Designing a minibinder against the toxin RelE

The target is the addiction module toxin RelE from Planctomycetia, or possibly one domain of it.

Target sequence: MELDEFQDEWKELGLDIENDLWALQLMIMSGPKDSPVIPGTGGLRKIRFAPGRWKKGKSGAARICYVYFEEHWMVLLVTVYGKNEKDNLTEDEKAGIKQYIHMIEKFLSERDFR

Starting binder: QRRRKRRGFAFFLLAFALLILGGDPKTLEIALELADMLVKEYAEENGLSQEEYDELRSSNRRIVRRQFFRRKRQ

A model of the two together, with the target as the first chain:
């Protein structure tokens, strides 16, 4: 049973779970709030990511949508897709993502150790 | 498409999705608790057996720990 569609999409784009995920983490750490929040999503941000081995401009970068939970120093990766797969999130997807983010914010607020 | 189920975002969130940016051990504890909550929600929605639930939970916790400790070793 395949339980992880994020990992499937990551691998389909030619990305490696071990090293490319680490590279993405380092990129986000350099400025987790640098990308603007996508309106209607409750906190979703989008970043373009391509490992150095990809030819720039030919295969395009992967699009990674994430949420930064600043008070907990966590990033939730919500979805990943290629340029040819999807241009923008639909309004239904944005609303669904907003509900997920709200649920997670409630969970984290109950466990605030500050 | 049906291959991209509406619950696919829950899959994305449960299996792989947490990156820990800080090195504080409390951040790891909270991340593991969040991962457990997301797996429980998924398991209840999809009627997973106890064995399937245990395997998914262990897999997610391993990923979260790996990212956290790889960061600390830098």
């Amino acid at each position: 049973m395949e339980l992880d569609e994020f990992q499937d999409e990551w691998k389909e784009l030619g990305l490696d779970i071990e090293n490319d995920l680490w590279a993405l983490q380092l990129m986000i750490m350099s400025g987790p709030k640098d990308s603007p929040v996508i309106p209607g999503t409750g906190g979703l941000r989008k970043i373009r990511f391509a490992p150095g081995r990809w030819k720039k401009g030919k295969s395009g970068a992967a699009r990674i949508c994430y949420v930064y939970f600043e008070e907990h120093w966590m990033v939730l990766l919500v979805t990943v897709y290629g340029k040819n797969e999807k241009d923008n999130l639909t309004e239904d997807e944005k609303a669904g993502i907003k509900q997920y983010i709200h649920m997670i914010e409630k969970f984290l607020s109950e466990r605030d150790f500050r | 498409q049906r291959r991209r189920k509406r619950r696919g975002f829950a899959f994305f969130l449960l299996a792989f999705a947490l990156l820990i940016l800080g090195g504080d051990p409390k951040t790891l504890e909270i991340a593991l608790e969040l991962a457990d909550m997301l797996v429980k929600e998924y398991a209840e929605e999809n009627g997973l057996s106890q064995e399937e639930y245990d395997e998914l939970r262990s897999s997610n916790r391993r990923i979260v720990r790996r990212q956290f400790f790889r960061r600390k070793r830098q």

All structures and effects described here are model predictions, untested by experiment.

Each step edits the best binder so far, called the reference, and only improvements carry forward. In step 1, the model suggests that Y42F/R70L lowers affinity. Binder R70, in helix 2, hydrogen-bonds to the backbone of target E18 and rests on target W22. Leucine keeps neither contact, the likelier cost, since both residues at binder position 42 only graze target L3.

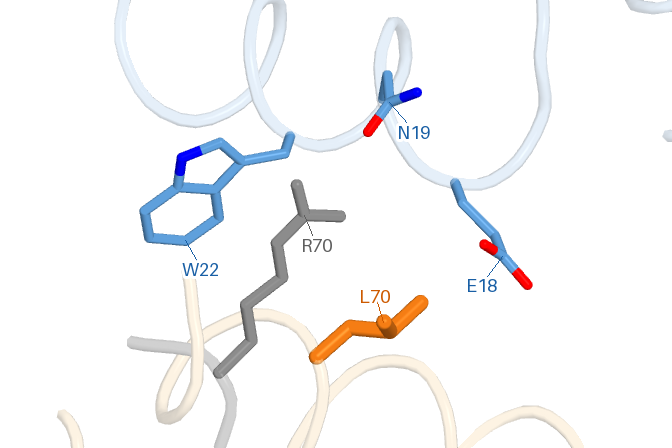
R70L near target E18, N19 and W22, with the old side chain gray, the new one orange and target residues blue. These views use one predicted model apiece and draw its polar contacts as dashes; a bond that most other predictions lack is treated as absent in the text.

In step 2, the binder bearing L19R/I30W is predicted to engage the target far less tightly than the reference. Binder L19, on the strand, lies against target Q25, V75 and L77, and I30, in helix 1, against target M74. The variant cannot be placed reliably, but charge or bulk may disrupt these largely nonpolar sites.

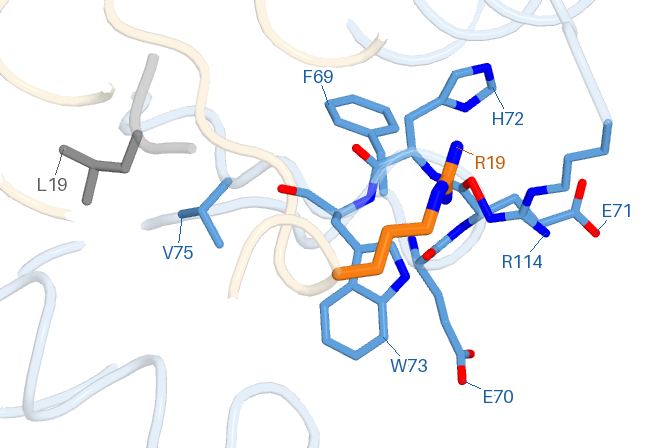
L19R laid onto the earlier pose, with target F69, E70, E71, H72, W73, V75 and R114.

In step 3, E33N/R71F is computed to be an affinity-reducing change. Binder E33 forms a salt bridge with target R111, which neutral asparagine cannot do, and binder R71 lies on target W22 and M29. The variant's pose is too uncertain to show which edit matters.

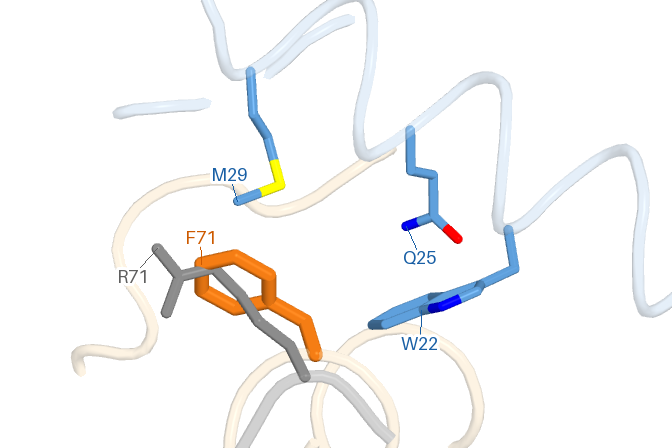
R71F with target W22, Q25 and M29.

In step 4, the F16W/I63V variant probably binds about as well as the reference and is set aside. In the binder's loop, tryptophan keeps phenylalanine's contacts with target F6, Q7 and L21 but loses target I17, so the larger ring adds no reach. Binder position 63 has no stable contact either way.

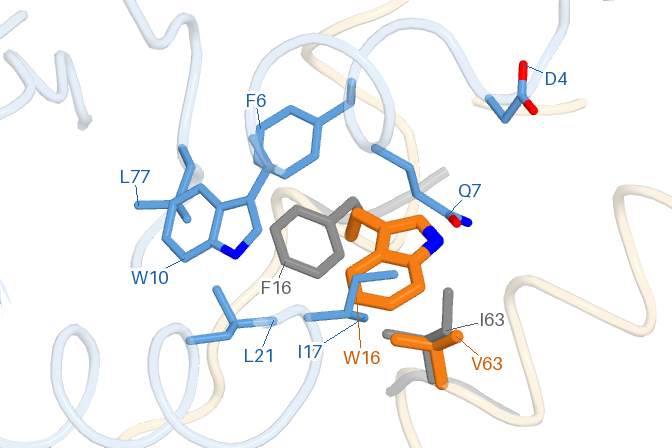
F16W/I63V with target D4, F6, Q7, W10, I17, L21 and L77.

In step 5, the model suggests that R4H/A10V leaves affinity about where it was, so neither edit is kept. Both loop positions are peripheral: binder residue 4 has no lasting contact, and valine gives up only A10's faint brush with target Y100.

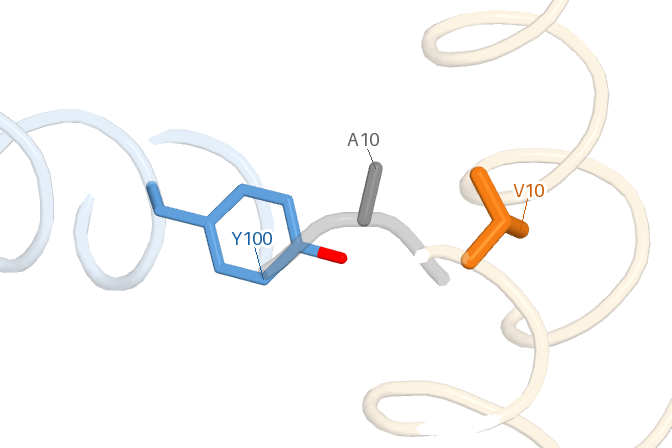
A10V with target Y100.

In step 6, the A17I/M37F binder is expected to engage the target more tightly and becomes the reference. On the binder's strand, isoleucine keeps alanine's backbone hydrogen bond and packing with target L77 and also reaches target F6 and L21. Binder F37 covers target M103 and F107, as methionine did. Fuller nonpolar packing plausibly helps, though either edit could be responsible.

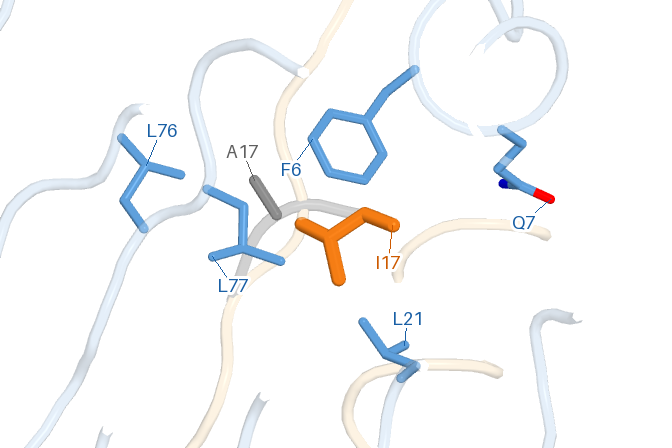
A17I with target F6, Q7, L21, L76 and L77.

In step 7, A10G/T27L is predicted to be affinity-enhancing, and both edits are kept. Binder T27, in helix 1, only skims target H72 and M74, whereas the longer leucine settles against target H72 and F113. That may explain the gain, although glycine, with no stable contact, could act through loop shape.

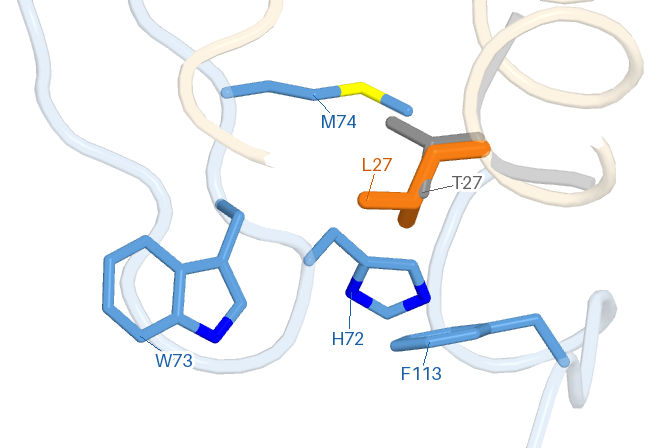
T27L with target H72, W73, M74 and F113.

In step 8, K26R/N60K probably binds about equally well, and the reference stands. Binder R26 keeps lysine's contact with target F113 and adds hydrogen bonds to the backbone of target F113 and R114. Binder K60 turns a faint contact with target D4 into a salt bridge. These polar bonds may barely repay the cost of displacing water.

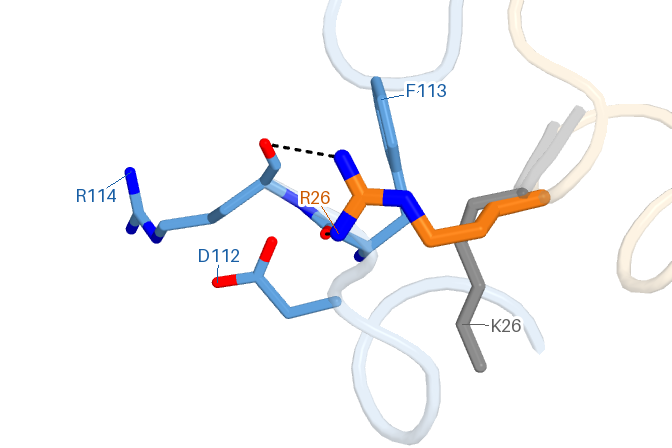
K26R with target D112, F113 and R114.

In step 9, the model suggests that R2Y/L34I reduces affinity. Binder L34, in helix 1, nestles against target I104, F107 and L108. Isoleucine, which branches nearer the backbone, loses I104, and binder K26 and L27 leave target F113. Binder Y2 merely grazes target E85, so a poorer fit at 34 seems the likelier cause.

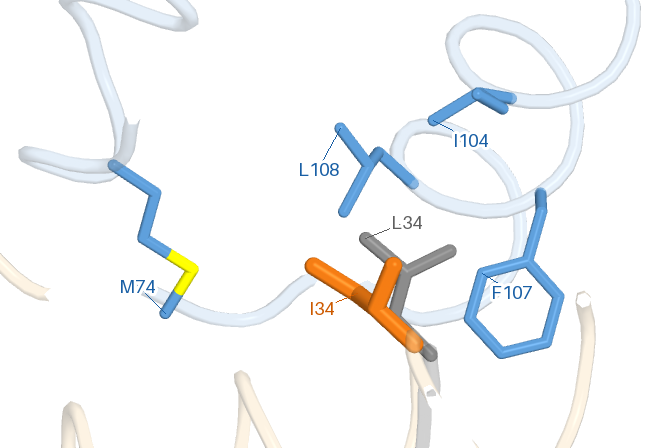
L34I with target M74, I104, F107 and L108.

In step 10, the I17V/L34F binder is predicted to engage the target far less tightly. Binder V17 retains isoleucine's partners, and F34 retains leucine's while adding target F69, so these contacts do not explain the drop. Binder L27 does lose target H72 and F113, perhaps because the ring displaces helix 1.

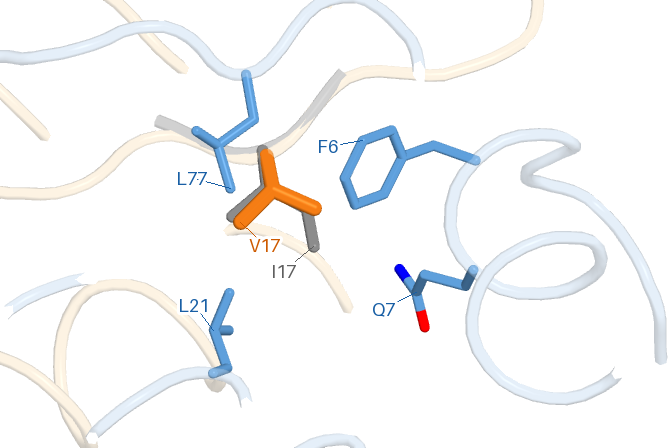
I17V with target F6, Q7, L21 and L77.

In step 11, L21Y/A31Y is computed to be affinity-reducing. Binder L21, just past the strand, touches target M29, P32, Y68, W73 and V75, and tyrosine holds none of them. Binder Y31 stays on target M74 and gains hydrogen bonds to the backbone of target H72 and W73. However, the binder shifts and its I17 loses the backbone bond to target L77, suggesting that one or both rings are too large.

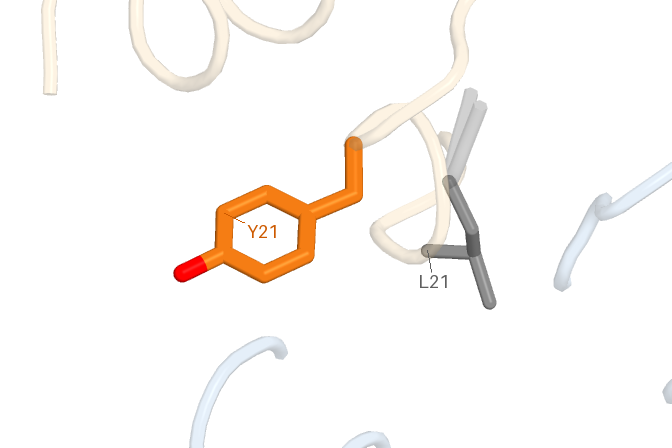
L21Y with the old binder laid onto the new pose and no target residue close enough to draw.

In step 12, L34Y/R66E probably binds much worse. No dependable pose emerges, so the causes are inferred. Tyrosine brings bulk and a hydroxyl to binder L34's nonpolar site, while glutamate replaces binder R66's salt bridge to target E18 with a like charge.

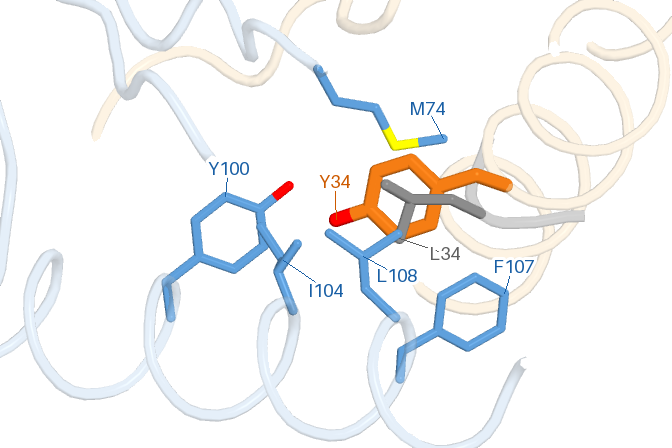
L34Y with target M74, Y100, I104, F107 and L108.

In step 13, the model suggests that L19I/Q67L raises affinity, making this the new reference. Binder I19, a residue well suited to strands, keeps leucine's contacts and adds target M29. In helix 2, Q67 touched target L21 and hydrogen-bonded to target Q25. Leucine packs against both and target W22, with a backbone hydrogen bond to Q25. Together the edits appear to cover this target helix better.

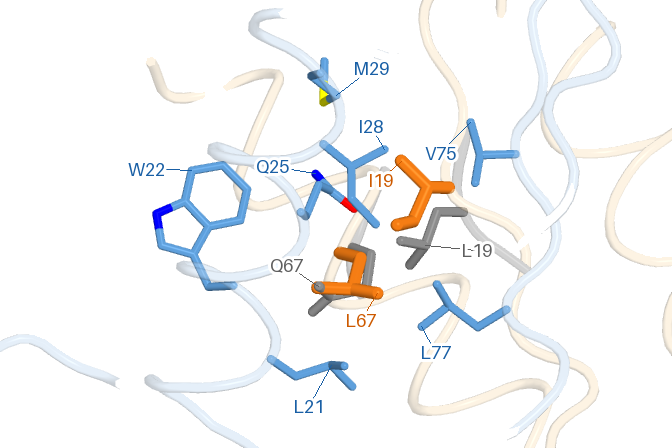
L19I/Q67L with target L21, W22, Q25, I28, M29, V75 and L77.

In step 14, the F12V/R71L binder is expected to engage the target less tightly. Binder F12 reaches from its loop to target T79, L89, E93 and I97, while valine only brushes target E5. Binder L71 keeps arginine's contacts with target W22 and M29, so the missing ring is the stronger suspect.

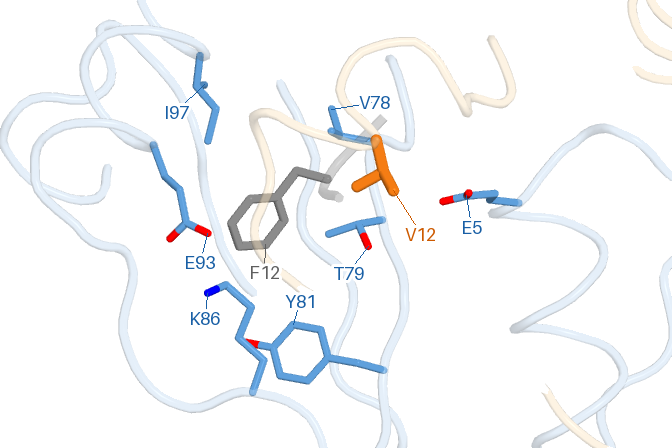
F12V with target E5, V78, T79, Y81, K86, E93 and I97.

In step 15, F12V/L21M is predicted to reduce affinity sharply. Binder V12 again fails to fill the ring's site. Binder M21 keeps leucine's contacts and adds target M29 and P32, yet the result is worse than with F12V/R71L. Methionine's flexibility may carry a cost that contacts do not show.

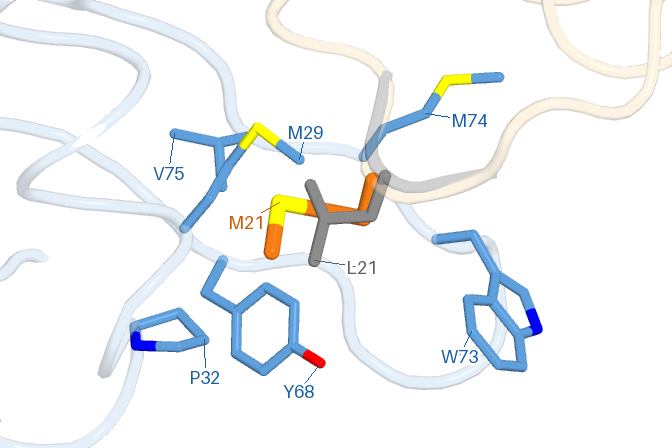
L21M with target M29, P32, Y68, W73, M74 and V75.

In step 16, A15V/L27V probably binds far worse. Binder A15, just before the strand, fits against target F6, L77 and V78 and shares a backbone hydrogen bond with V78. Valine loses all of this, perhaps for lack of room. Binder V27 keeps L27's current partner, target W73, and adds target M74.

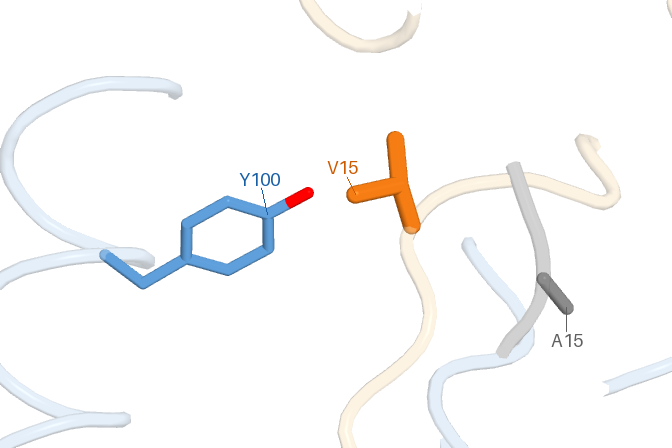
A15V with target Y100, the old binder laid onto the new pose.

In step 17, the model suggests that F9Q/E52Y lowers affinity. Binder F9, in the loop, lies on target G96 and Y100, whereas glutamine touches only target E93. In helix 2, binder Y52 keeps glutamate's contact with target L3 and adds target M1, apparently too little to offset the lost aromatic packing.

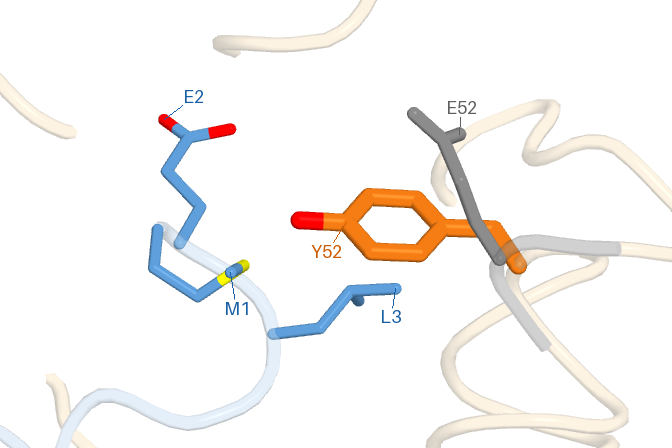
E52Y with target M1, E2 and L3.

The best design is the reference from step 13, carrying A10G/A17I/L19I/T27L/M37F/Q67L. It has a confidently modelled interface and is predicted to bind far better than the starting binder.

Final binder: QRRRKRRGFGFFLLAFILIILGGDPKLLEIALELADFLVKEYAEENGLSQEEYDELRSSNRRIVRRLFFRRKRQ

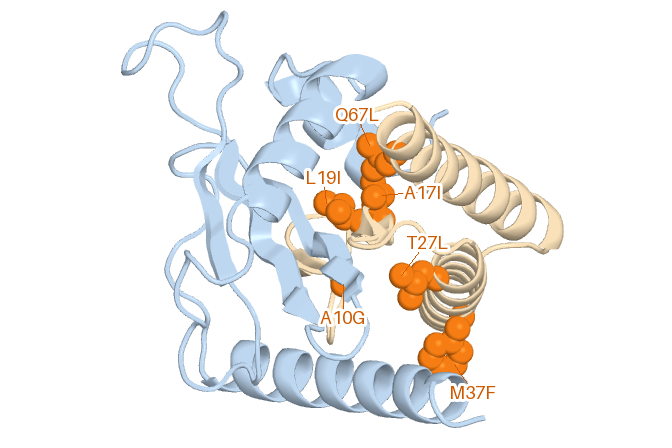
The final complex, with the target pale blue, the binder pale orange and side chains that differ from the start as orange spheres.

The predictions favor a binder whose backbone pairs with target W73, V75, L77 and V78, with nonpolar side chains sized to fit around it. Along this stretch, that means a small alanine at binder position 15, isoleucines at 17 and 19, and leucine at 21. In the preceding loop, phenylalanines at 9 and 12 cover target Y100 and I97. Helix 1 does best with leucine at 27, leucine at 34 against target I104, F107 and L108, and phenylalanine at 37. In helix 2, leucine at 67 covers target L21 and W22. Binder E33, R66 and R70 are worth retaining for their polar bonds to target R111 and E18.

Because edits came in pairs, these preferences are inferences. They argue against charge at binder position 19, extra bulk at 15, 21 or 34, removing the rings at 9 and 12, and relying on added polar bonds at 26 and 60.